# Side-chain requirements of a minibinder against an Actinomadura Aha1-like domain

A surface rich in proline, glycine and alanine offers few large side chains to grip. A binder must cover small nonpolar patches while accommodating the backbone and polar groups between them. This is the problem posed by a site on the Activator of Hsp90 ATPase homologue 1/2-like C-terminal domain-containing protein from Actinomadura.

Target sequence: MTDASFRPGAALSRDPGTERPVLRLDHRYPRPAERIWRALTDGAELSRWTPWEVAVDPVPGGAIRLAFAGGAPEAGTVTAAEQPRLLEFHWPGIPGSPYDENLRWTVSPDAGGSVLVLDVTLQDLAHAPQSAAGYHLSLAHLDDLLAGRPVRRAQIPPADPRFQPLVDHYTAVLPGEV

Starting 70-residue minibinder: MKLTKEEKERKKKAEENKKKLEEMIEEARKNGDYDLDKIEYILYLFSQFFDPKKEMEDLKELSKEVYELQ

Folding the sequences together gives this model.
Amino acid sequence: MTDASFRPGAALSRDPGTERPVLRLDHRYPRPAERIWRALTDGAELSRWTPWEVAVDPVPGGAIRLAFAGGAPEAGTVTAAEQPRLLEFHWPGIPGSPYDENLRWTVSPDAGGSVLVLDVTLQDLAHAPQSAAGYHLSLAHLDDLLAGRPVRRAQIPPADPRFQPLVDHYTAVLPGEV
Amino acid sequence: MKLTKEEKERKKKAEENKKKLEEMIEEARKNGDYDLDKIEYILYLFSQFFDPKKEMEDLKELSKEVYELQ
């Protein structure tokens, strides 16, 4: 299982402006920044490494949606976009869920590849392990996609048998306060 | 230990979505005339409110059933 070797950097901090916790995950992919950008913004790409059909209009004020044809699609808003190095959007989540999050993706060239950093401004600290586990799984699928390995349709993170072990892992390694 | 107001609301939402998902899956298997996108959306809603300490097996089983409709 190649996913057992996937280990992004992970850290937890506090945003001084909003006082909200920020979960950082980072990983180096051996691909140029424009290739990473396509994976973050092209709906056909997004449907391969994420469990959802996601559509992004990558300009400030643009929509980001879960494109469920028969459902009530969730809409987020792009707040910054500077191809290929910065995509930031707010995902308000489902009312009452703990997943009102801001996601800031940065892509930096590094020695023939790129470092991808995801900063997630969390709604509450208690759900940081679940968020980390979910984004970890997505970044692992992204690694398979970018490496040209076979990519199966992603399952929602809690359905993946790796999810609970990752929640336990991040519960143990992330701080309980920031 | 008592549930907070927020925890009580999440538990209620999870139970409502779980029941709705179970009903939609049963209808889909029985009738064969269903909207998979709506079913997937209810699965998504359940996943946003479920309690991983108590409901992980429920979510795994229901997810498997949804993915088998495809």

All structures and changes in binding are computational predictions, not laboratory measurements. Substitutions are always in the binder, and each mutant is compared with the parent sequence, meaning the best design at that point.

## Helix 2 and its flanking contacts

D37E+Y44R+F50W alters two helix 2 residues, D37 against target A69 and Y44 against target I94, plus a loop residue with no steady partner. The combination is predicted to strongly disfavor binding. No reliable binding pose emerges, and the three effects cannot be separated.

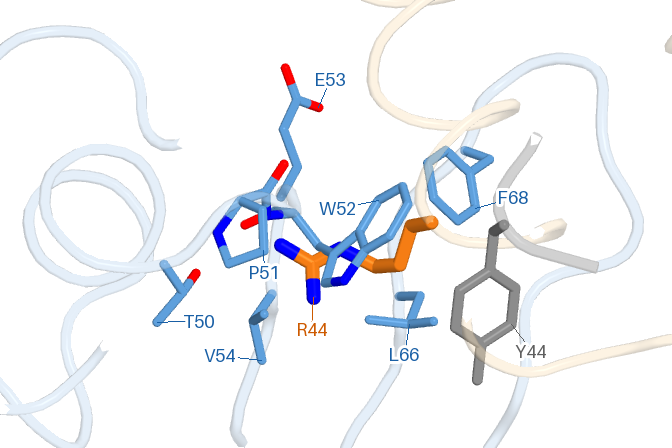
Y44R overlaid on the parent pose near target W52, E53 and F68, with the old side chain gray, the new one orange and target residues blue. Here and below, any dashes link polar atoms that lie close in one sampled model; the text follows the consensus of the predictions, so the two can differ.

R10Y+D37L+Y67L spans all three helices. Binder R10 hydrogen-bonds to the backbone of target G96 and rests on target P98, while D37 meets target A69 and Y67 meets target Q155. These substitutions push predicted binding sharply downward, leaving a complex too uncertain to show which is responsible.

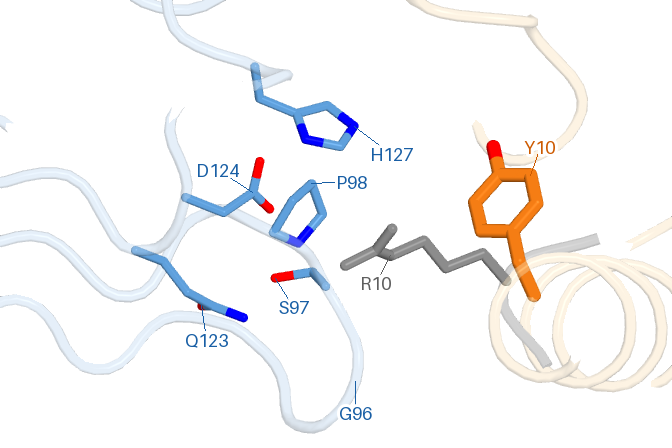
R10Y overlaid on the parent pose near target G96, S97 and P98.

Y44Q alone removes the ring lying against target I94. Predicted affinity falls steeply, and the binder cannot be placed with confidence. A flexible amide probably cannot replace the packing surface of tyrosine.

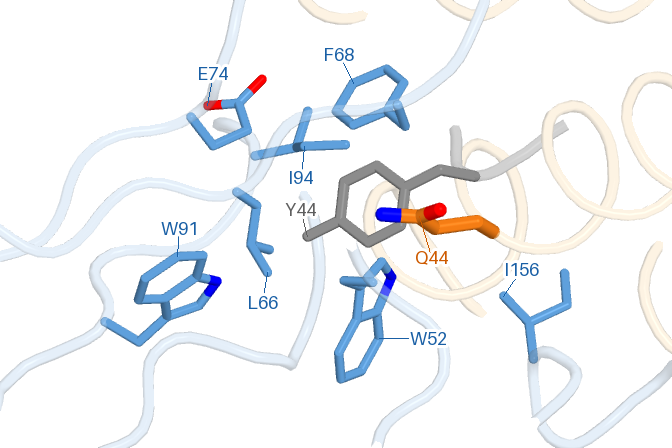
Y44Q with target W52, E74, I94 and I156.

## The surface around target P158

S47N replaces a small helix 2 residue that contacts target P158. Modelled binding is severely impaired, with no dependable pose. Asparagine may bring a polar group against the proline without enough nonpolar surface to compensate.

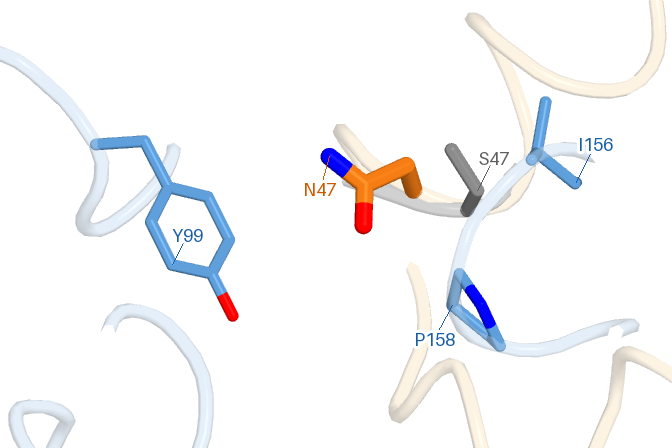
S47N overlaid on the parent pose near target Y99, I156 and P158.

D37E+P52V+M56D changes D37 beside target A69, a loop proline that grazes target Q130, and helix 3 residue M56 against target Q164. The set strongly disfavors binding in the prediction. The pose is unresolved, although a looser loop or a new charge in place of methionine could contribute.

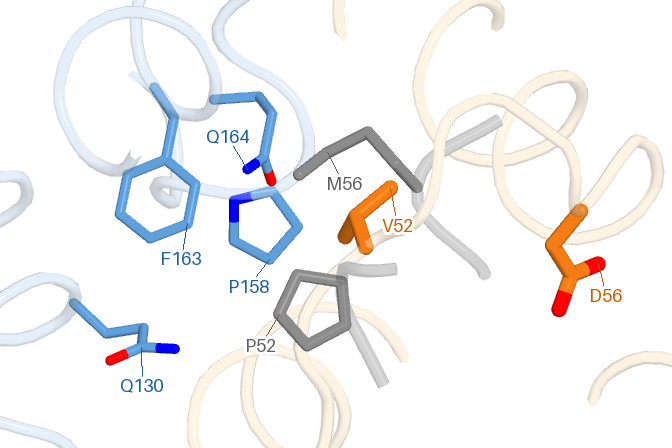
P52V and M56D with target Q130, P158, F163 and Q164.

S47W puts an indole in place of the serine beside target P158. This pushes computed binding far upward, and the mutant becomes the parent sequence. W47 hydrogen-bonds to target Q130 and lies against target P157, P158 and F163. Binder Y44 gains a hydrogen bond to target E74 and contact with target I156, while M56 leaves target Q164. The indole likely suits this patch because it pairs a hydrogen-bond donor with a broad face for the proline and phenyl rings, a face that asparagine lacks.

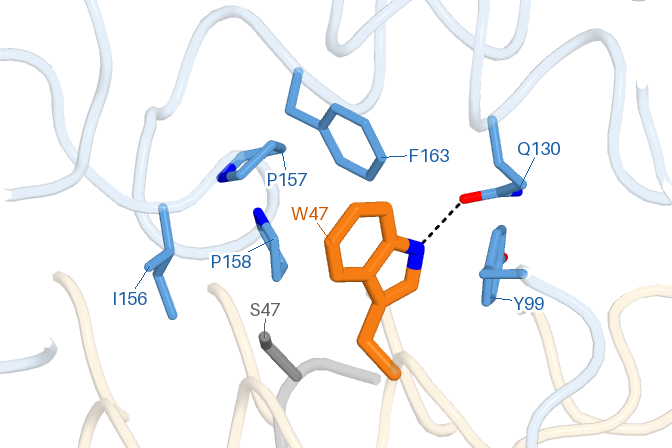
S47W with target Q130, P157, P158 and F163.

## Aromatic positions along helices 2 and 3

M24K+F49V+D51S changes F49, which covers target I94, G96 and S97, and two residues without persistent target contacts. Predicted affinity is greatly reduced, and no credible pose remains. Valine's weak helix preference or altered packing within the binder might contribute, but neither is tested separately.

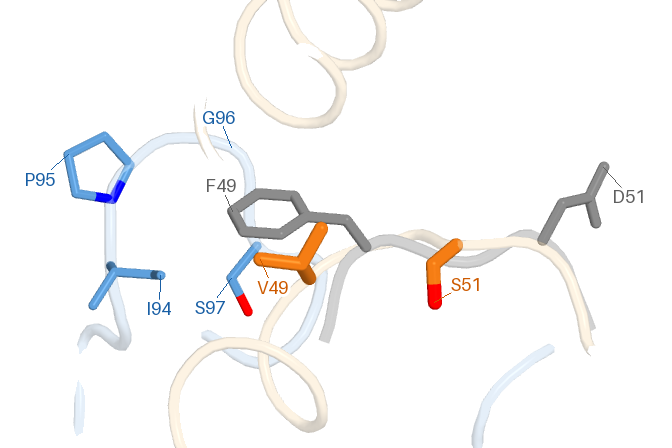
F49V and D51S with target I94, P95, G96 and S97.

Y41L+F49M+Y67H replaces three aromatic residues. Binder Y41 touches target F68, G70 and G71 and hydrogen-bonds to the backbone of target A72. F49 covers target I94, G96 and S97, and Y67 now rests on target P161. Computed binding is heavily impaired, with no settled pose. Leucine cannot supply a side-chain hydrogen bond at position 41, which is one possible cause among several.

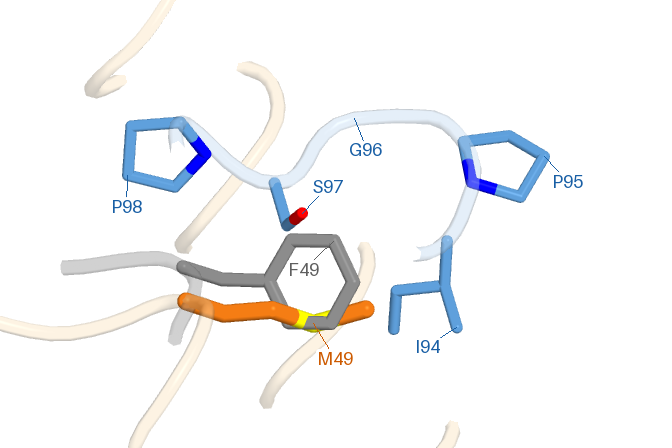
F49M beside the target stretch from I94 to P98.

Y67I exchanges the helix 3 ring on target P161 for a shorter, branched side chain. This substitution is predicted to strongly disfavor binding. The binder has no trustworthy placement, suggesting that this parent depends on the reach or flat surface of tyrosine.

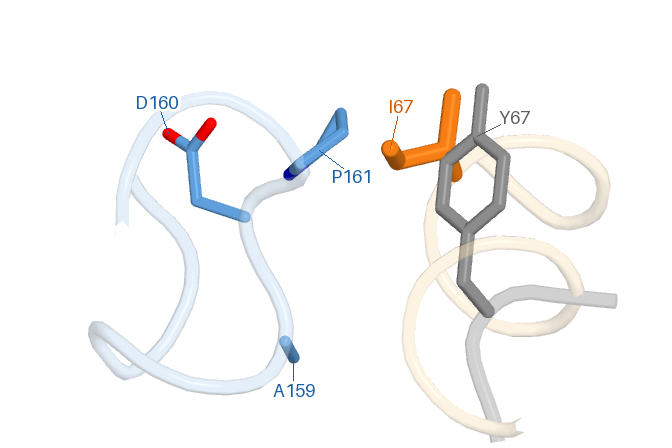
Y67I overlaid on the parent pose near target A159, D160 and P161.

Y44H alters a residue that now contacts target W52, E74, I94 and I156 and hydrogen-bonds to that glutamate. Expected affinity drops sharply. H44 touches only target F68, and hydrogen bonds from binder Y41 to target A72 and from binder Q70 to target Q155 disappear. Like glutamine, histidine seems too short and polar to bridge the nonpolar cluster and target E74.

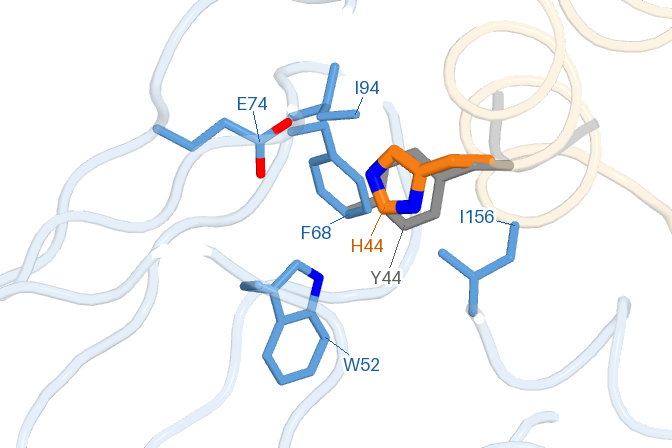
Y44H with target W52, F68, E74, I94 and I156.

Y41G+L43Y+Y44L replaces the same tyrosine, together with Y41 along the target F68 to A72 loop and L43 against target P158 and A159. Predicted binding is severely impaired, and the complex is poorly defined. Losing both original tyrosines, enlarging position 43 and placing glycine in a helix are all plausible costs.

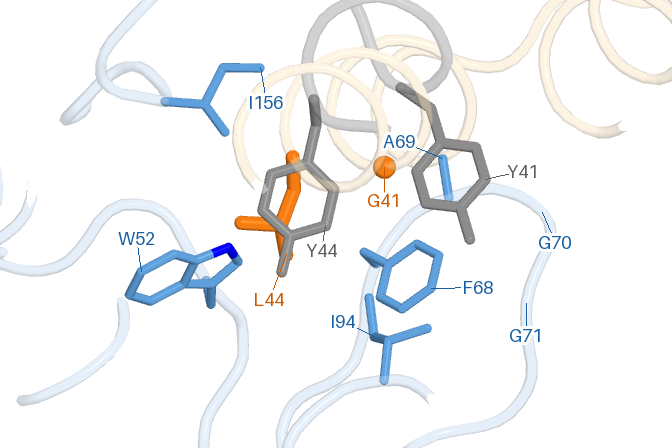
Y44L and Y41G with target W52, F68, G71 and I94.

E40Y replaces a helix 2 glutamate lying against target I156 and A159. Its predicted influence on binding is roughly neutral, and the parent sequence is retained. Y40 keeps only the contact with target A159, and the hydrogen bonds of binder Y41 and Q70 are again lost. These bonds therefore appear dispensable here, which suggests that Y44H suffers mainly from changes at position 44 itself.

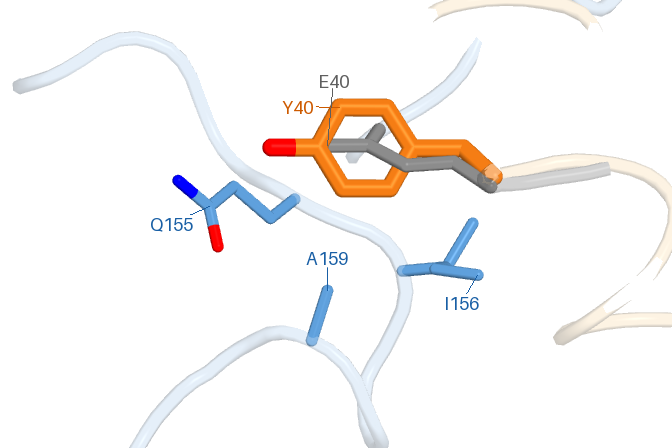
E40Y with target Q155, I156 and A159.

## The turn after helix 2 and the end of helix 3

F50L shrinks a loop residue that contacts target Q130 in this parent. It moves predicted binding upward and is carried forward with S47W. L50 only brushes target H127, while binder M56 gains contact with target V167. The benefit may be indirect, with the smaller side chain letting its neighbors settle against the target.

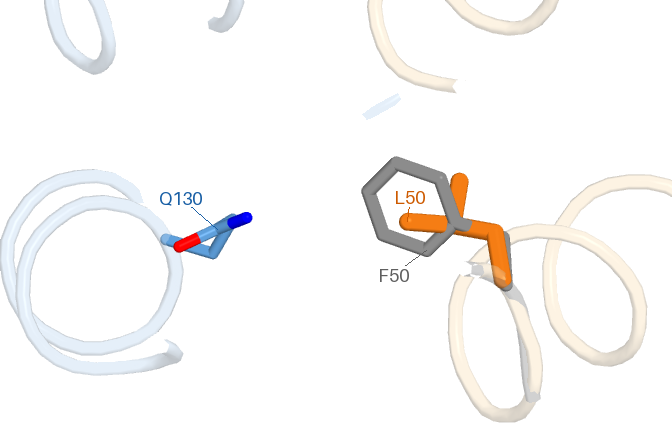
F50L with target Q130.

Y67I now removes the ring on target P161 from the parent containing L50. Modelled affinity is much lower. I67 makes only glancing contact with target A159. Binder Y44 gains target F68 but loses its hydrogen bond to target E74, while D37 leaves target A69 and L43 leaves target A159. A change on helix 3 thus appears to disturb the seating of helix 2.

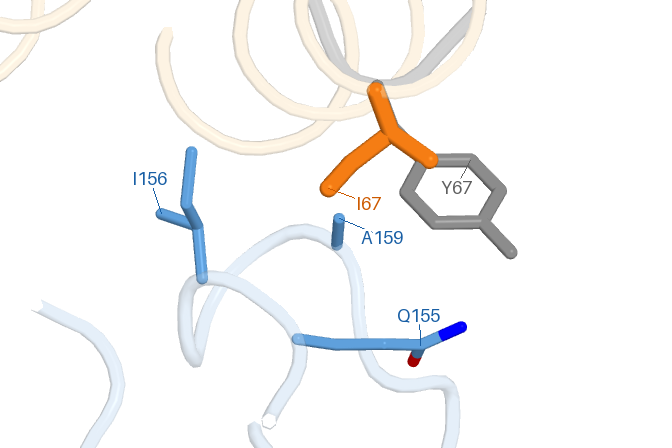
Y67I near target Q155, I156 and A159, with the parent binder overlaid on the new pose.

F49T+K64E+Y67I changes F49 on target I94, G96 and S97, K64 with no steady partner, and Y67 on target P161. Predicted binding is improved, and all three substitutions enter the parent sequence. T49 touches only target S97, E64 has no lasting contact, and I67 fits against target A159 and P161.

Elsewhere, binder Q48 gains a backbone hydrogen bond to target S97, K53 meets target A126, and Y44 adds packing against target E74. The hydrogen bond from binder R10 to target G96 is lost, as are the contacts of Q48 with target Y99 and M56 with target V167. Because Y67I alone fares poorly in two backgrounds, one or both companion substitutions probably allow a seating that accommodates isoleucine.

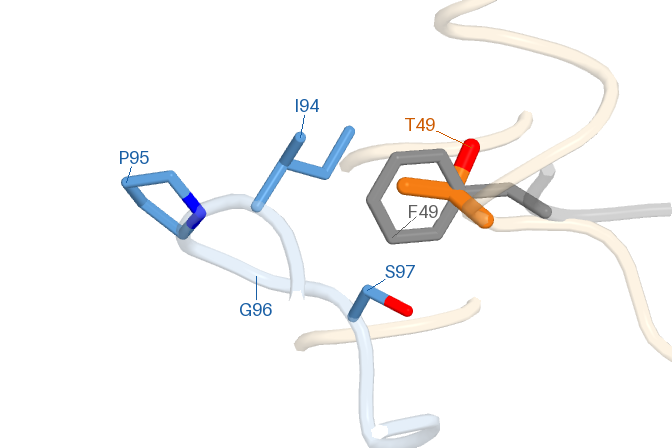
F49T with target I94, P95, G96 and S97.

I67F returns an aromatic ring to the position touching target A159 and P161. The substitution is computed to disfavor binding and is not kept. F67 contacts only target P161. Binder Y41 regains its hydrogen bond to target A72, but S63 loses its packing against target P158, and Q70 its hydrogen bond to the backbone of target A159. In this background, the larger ring may hold helix 3 away from the target loop.

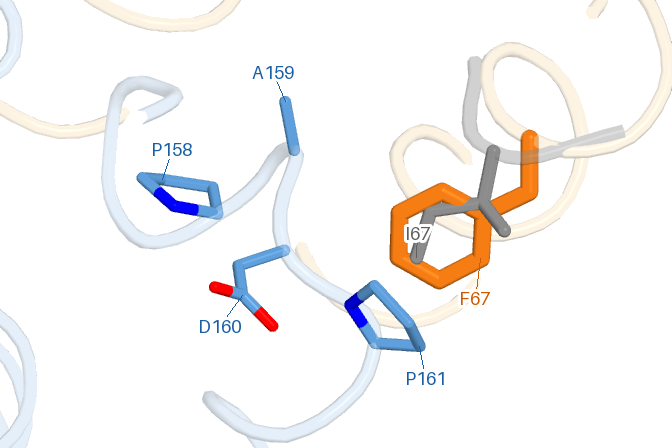
I67F with target P158, A159, D160 and P161.

## The assembled interface

The best design carries S47W+F49T+F50L+K64E+Y67I. Its interface is modelled with confidence, and its predicted binding is far better than that of the starting design.

Final sequence: MKLTKEEKERKKKAEENKKKLEEMIEEARKNGDYDLDKIEYILYLFWQTLDPKKEMEDLKELSEEVIELQ

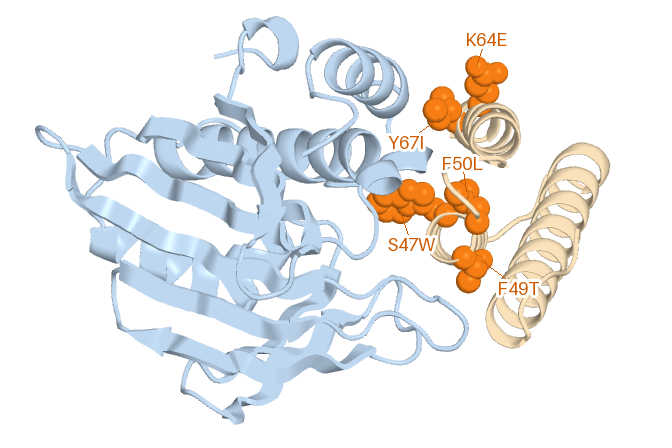
The final complex, with the target pale blue, the binder pale orange and side chains that differ from the start as orange spheres.

The predictions favor two aromatic anchors on binder helix 2, each combining broad packing with a hydrogen bond. Tyrosine at position 44 spans target W52, I94 and I156 and bonds to target E74. Tryptophan at position 47 covers target P157, P158 and F163 and bonds to target Q130. Around them, binder L43, L59, S63 and I67 line the proline-rich target loop, D37 forms a salt bridge with target R153, and leucine is preferred to phenylalanine at position 50.

The preference at binder position 67 depends on context. Tyrosine is favored over isoleucine alongside F49 and K64, whereas isoleucine is favored over phenylalanine alongside T49 and E64. The predictions argue against glutamine or histidine at position 44, asparagine at position 47, and introducing Y67I on its own.